The target is a DUF1653 domain-containing protein from the Terrabacteria group. Its binding site spans strands and loops, with charged and polar side chains covering much of the surface.

Target sequence: MREIEENKTYRHFKGNVYKVLFIGNDSEKTDENGNPVKVVIYKSNHDGKIWVRPYDNFISKVDKEKYPSAEQEYRFEMVD

The starting binder is an antibody Fv: VH: QVQLQESGPGLVAPSQSLSITCTVSGFSLTDFSVNWVRQPPGKGLEWLGMIDADGRTNYNSALKSRLSISKDNSKSQVFLKMNSLHTDDTARYYCARDYSASLDYWGQGTTVTVSS VL: DIVLTQSPASLSASVGETVTITCRASGNIEKLLAWYQQKQGKSPQLLVYYASKLADGVPSRFSGSGSGTQYSLKINSLQPDDFGSYYCQHFYNTLTFGGGTKLEIK

Numbering runs sequentially along each chain. Binder residues are marked VH or VL, and unmarked residues belong to the target. All structures and binding outcomes here are computational predictions, with no measurements behind them.

### VH R56L and Y99T

Predicted affinity falls sharply with VH R56L and Y99T. In the starting design, our first baseline, VH Arg56 in CDR-H2 rests against Trp51, while VH Tyr99 in CDR-H3 hydrogen-bonds to Arg11 and lies against it and Gly15. The shorter replacements may not reach these partners, though the mutant cannot be placed reliably.

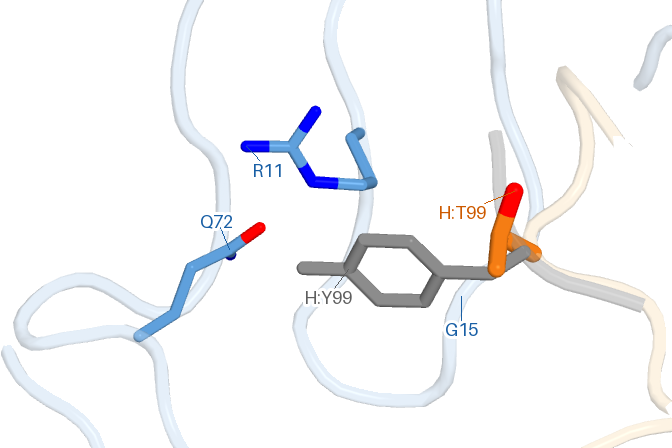
VH Y99T overlaid on the baseline pose near Arg11, Gly15 and Gln72, with the old side chain gray, the new one orange and target residues blue. Only one of the repeated predictions is pictured each time, with dashes for its possible hydrogen bonds; the text goes by what most predictions agree on, which may be fewer bonds.

### VH A53D and Y99Q

Pairing VH A53D with Y99Q lowers predicted affinity. VH Ala53 touched Lys14; aspartate forms a salt bridge there and hydrogen-bonds to Asn16, but VH Asp54 loses its own bridge to that lysine. VH Gln99 still touches Arg11, without tyrosine's hydrogen bond or Gly15 contact. Trading one bridge for another may do little to offset the missing ring.

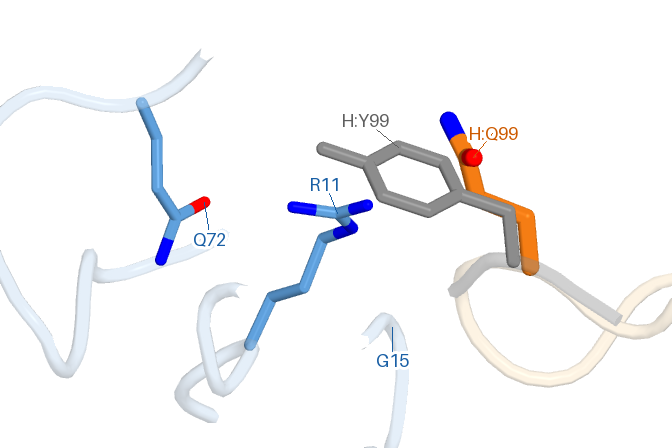
VH Y99Q beside Arg11, Gly15 and Gln72.

### VH N58T and A101V

With VH N58T and A101V, predicted affinity holds steady. VH Thr58 gives up asparagine's hydrogen bond to the His46 backbone, while VH Val101 settles against Val17, which alanine only grazed. Loss and gain may cancel, and neither edit is kept.

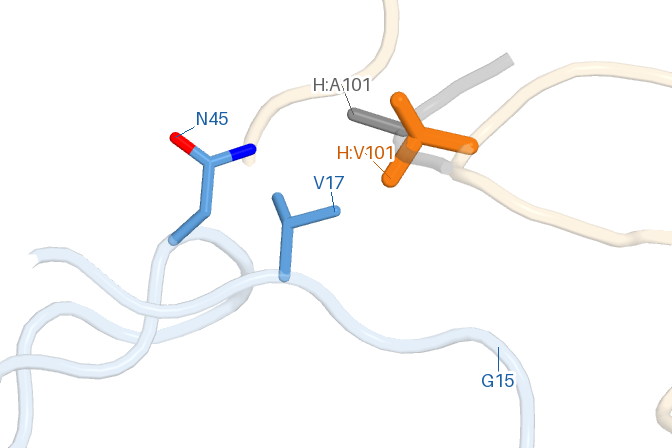
VH A101V near Gly15, Val17 and Asn45.

### VL E30N and K53Y

Predicted affinity falls for VL E30N plus K53Y. In the baseline, VL Glu30 in CDR-L1 pairs with Lys19, and VL Lys53 in CDR-L2 hydrogen-bonds to the Val79 backbone. Neutral asparagine cannot form a salt bridge, a plausible cost, but the mutant's binding geometry is uncertain.

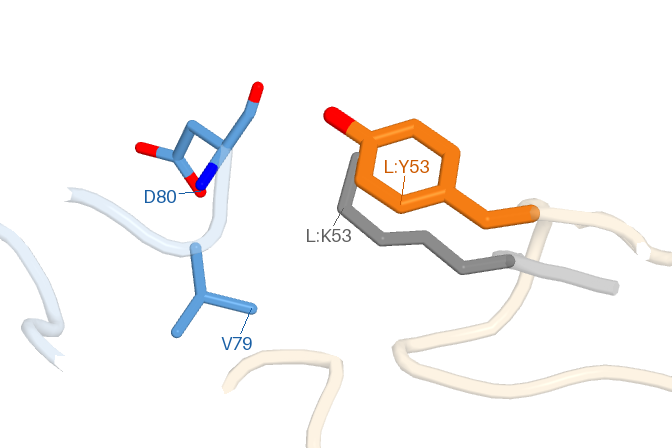
VL K53Y beside Val79 and Asp80.

### VL Y50I

VL Y50I leaves predicted affinity about level. The CDR-L2 tyrosine touches Val79 and hydrogen-bonds to Thr9 and Asp80, whereas isoleucine retains only the Val79 contact. Those bonds apparently add little, perhaps because water can replace them. The baseline keeps tyrosine.

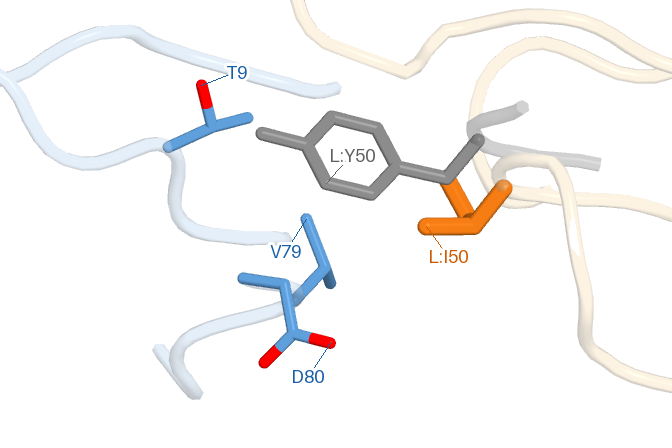
VL Y50I with Thr9, Val79 and Asp80.

### VH D52H, VL L32D and K53D

Combining VH D52H with VL L32D and K53D brings a steep fall in predicted affinity. VH Asp52 sat at the fringe of Asn16 and His46, VL Leu32 against Asn45, and VL Lys53 against Val79. No dependable complex emerges. The new carboxylates may be costly to bury or repelled by Asp80, and histidine could also contribute.

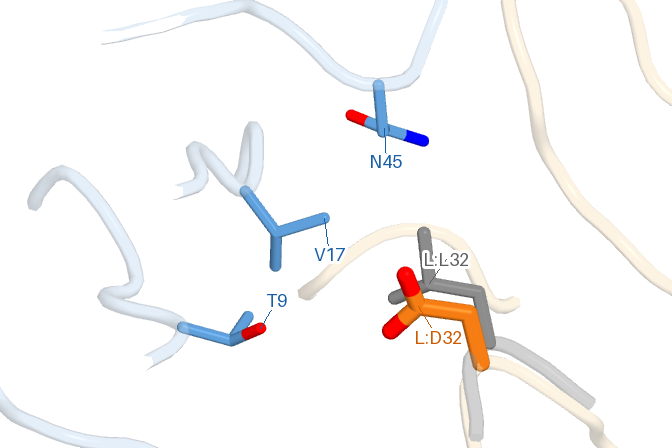
VL L32D overlaid on the baseline pose near Thr9, Val17 and Asn45.

### VH D31T

Predicted affinity rises with VH D31T, which becomes the baseline. The CDR-H1 aspartate hydrogen-bonded to Ser69; threonine instead nestles against Ser69 and Ala70, suggesting that a small, neutral side chain suits this loop. Elsewhere, VH Tyr99 gains a hydrogen bond to Gln72 and VL Tyr92 loses one to Lys43.

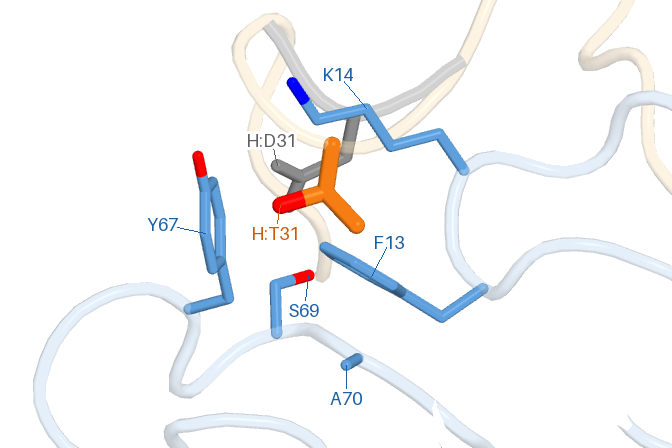
VH D31T among Phe13, Lys14, Tyr67, Ser69 and Ala70.

### VH T30V

VH T30V makes no real difference to predicted affinity and is dropped. Threonine and the similarly shaped valine both merely brush Lys14 and Tyr67, so the hydroxyl seems to have little role in binding.

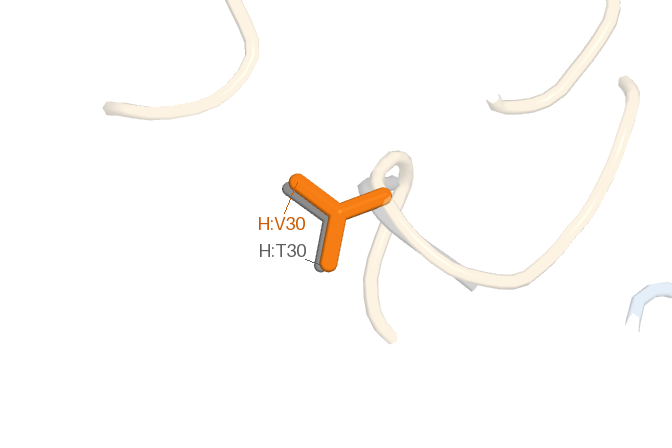
VH T30V, with no target residue near enough to draw.

### VH F27Y and A53L

Together, VH F27Y and A53L reduce predicted affinity. VH Tyr27 loses phenylalanine's faint contact with Ser69, and VH Leu53 touches Lys14 as alanine did. Neighbors in CDR-H1 also let go of Ser69 and Glu71, so added bulk at either position may displace that loop.

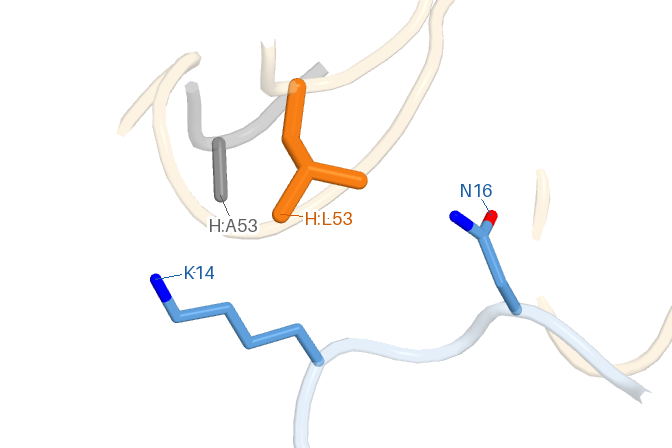
VH A53L near Lys14 and Asn16.

### VH F32L and VL Y92L

Predicted affinity is essentially unchanged by VH F32L with VL Y92L, so the baseline stays. VH Phe32 lay against Ser69 and Glu71, while leucine meets Lys14, possibly an even trade. VL position 92 makes only glancing contact with either side chain.

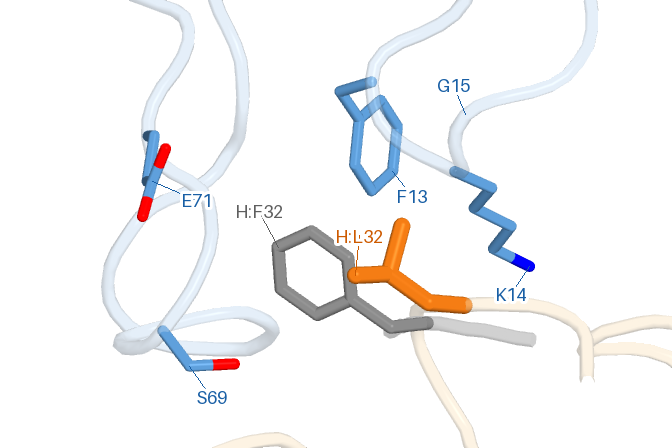
VH F32L among Phe13, Lys14, Gly15, Ser69 and Glu71.

### VH S100L and VL Y50N

In the mutant carrying VH S100L and VL Y50N, predicted affinity falls. VH Ser100 hydrogen-bonded to Arg11 and, backbone to backbone, to Gly15; leucine only leans on Arg11 and Val79. VL Asn50 loses most of tyrosine's contacts. Since isoleucine was tolerated there, the serine edit is the likelier cause, though it is not isolated.

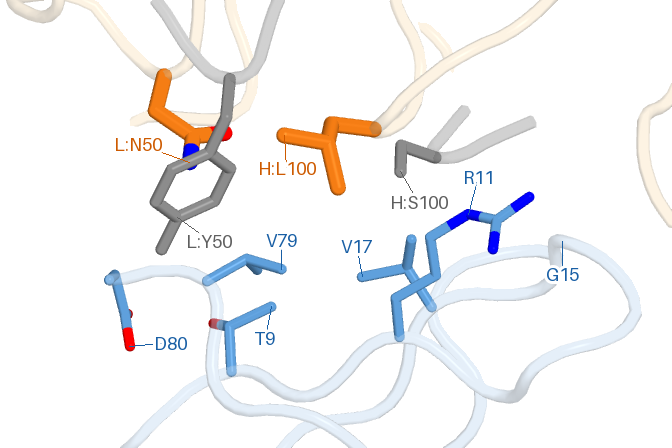
VH S100L and VL Y50N with Thr9, Arg11, Gly15, Val17, Val79 and Asp80.

### VH D54E and D98E

VH D54E and D98E raise predicted affinity, and both are carried forward. Each lengthens an acidic side chain by one carbon. VH Glu54 preserves the Lys14 salt bridge, while VH Glu98 touches and hydrogen-bonds to His46, where aspartate had no stable partner. That reach may explain the gain, although VL Glu30 also picks up a bridge to Lys43.

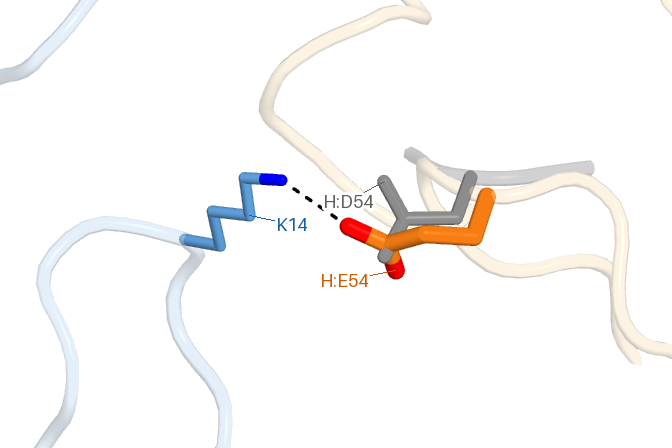
VH D54E beside Lys14.

### VH A53I and Y99I, VL F91V

Predicted affinity falls far below the baseline with VH A53I and Y99I plus VL F91V. The original residues supported Lys14, Arg11 and His46, respectively. Branched replacements might crowd the first and cover the others less well than aromatic rings do, but the modelled complex is too uncertain to tell.

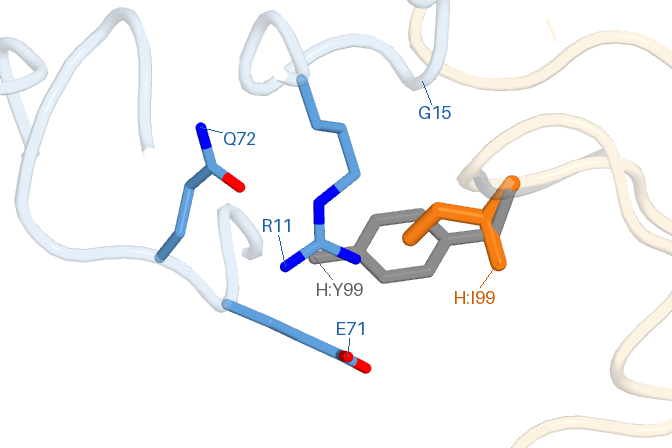
VH Y99I near Arg11, Gly15, Glu71 and Gln72.

### VH S28E and F32Y

After VH S28E and F32Y, predicted affinity stays about the same, and neither is adopted. VH Glu28 loses serine's backbone hydrogen bond to Ser69. VH Tyr32 keeps phenylalanine's contact with Lys14 but leaves Ser69 and Glu71, and VH Arg97 loses its bridge to Glu71. The contacts do not clearly explain why this costs so little.

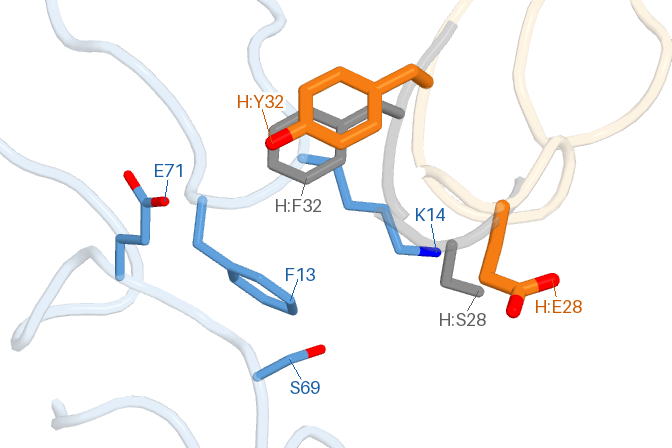
VH F32Y and S28E with Phe13, Lys14, Ser69 and Glu71.

### VH Y99W and D104N

With VH Y99W and D104N, predicted affinity rises, giving a new baseline. Tryptophan covers Arg11 and Gly15 without tyrosine's hydrogen bond; its broader ring may better suit arginine's flat, positive group. VH position 104 has no lasting target contact before or after, though removing its charge could also help.

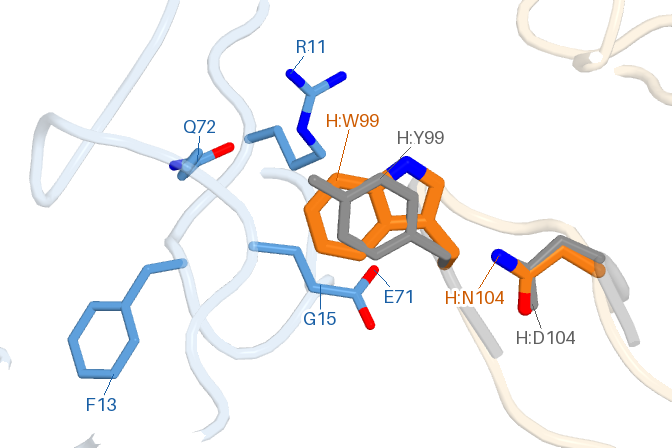
VH Y99W and D104N with Arg11, Phe13, Gly15, Glu71 and Gln72.

### VH F32W and N58Q, VL F91Y

VH F32W and N58Q with VL F91Y lift predicted affinity, and all three join the baseline. VH Trp32 keeps phenylalanine's Glu71 contact, adds Lys14 and Gly15, and hydrogen-bonds to Ser69. VH Gln58 retains the bond to the His46 backbone and now also presses against that residue. VL Tyr91 holds Asn45 and His46 as phenylalanine did. Tryptophan changes the contacts most, but the credit cannot be divided.

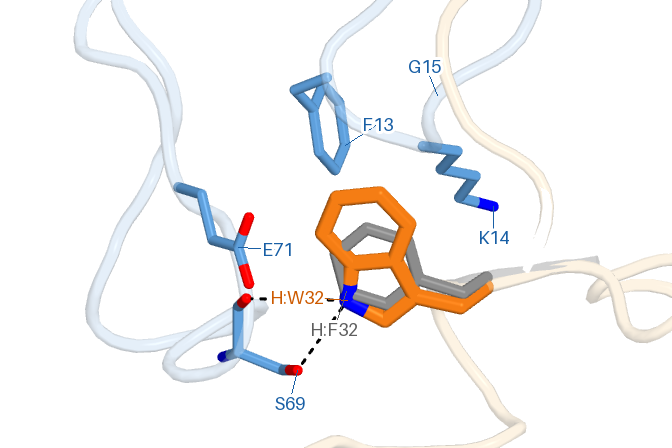
VH F32W among Phe13, Lys14, Gly15, Ser69 and Glu71.

### VH T31R and VL E30W

A large fall in predicted affinity follows VH T31R with VL E30W. Arginine reaches Tyr67 and Ser69 but abandons threonine's Phe13 contact and puts positive charge near Lys14. Tryptophan touches Lys19, sacrificing glutamate's salt bridges to Lys19 and Lys43. Both edits plausibly worsen the charge match.

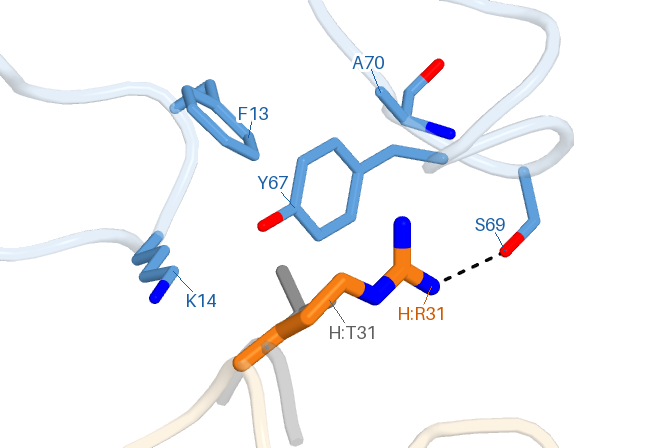
VH T31R among Phe13, Lys14, Tyr67, Ser69 and Ala70.

### What the target wants

The best design carries VH D31T, F32W, D54E, N58Q, D98E, Y99W and D104N, plus VL F91Y. Its predicted affinity is far above the starting design's, and its interface is modelled with confidence.

Final sequence: VH: QVQLQESGPGLVAPSQSLSITCTVSGFSLTTWSVNWVRQPPGKGLEWLGMIDAEGRTQYNSALKSRLSISKDNSKSQVFLKMNSLHTDDTARYYCAREWSASLNYWGQGTTVTVSS VL: DIVLTQSPASLSASVGETVTITCRASGNIEKLLAWYQQKQGKSPQLLVYYASKLADGVPSRFSGSGSGTQYSLKINSLQPDDFGSYYCQHYYNTLTFGGGTKLEIK

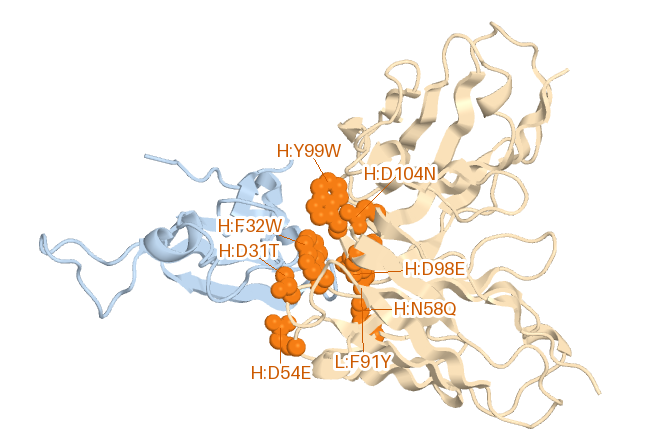
The final complex, with the target pale blue, the binder pale orange and side chains that differ from the start as orange spheres.

The predictions favor acids facing the target's lysines: VH Glu54 for Lys14, and VL Glu30 for Lys19 and Lys43. They also favor broad aromatic rings, with VH Trp99 against Arg11 and VH Trp32 between Lys14 and the Ser69 loop, next to a small, neutral VH Thr31. His46 is held by the long polar side chains of VH Gln58 and Glu98 and the ring of VL Tyr91, while VH Ser100 supplies hydrogen bonds to Arg11 and Gly15.

VH position 30 and VL positions 50 and 92 appear to allow some variation. The predictions argue against enlarging VH Ala53, removing the ring at VH 99, placing arginine at VH 31, neutralizing VL Glu30 or adding acids at VL 32 and 53. These warnings all come from combined edits, so each remains an inference about its individual position.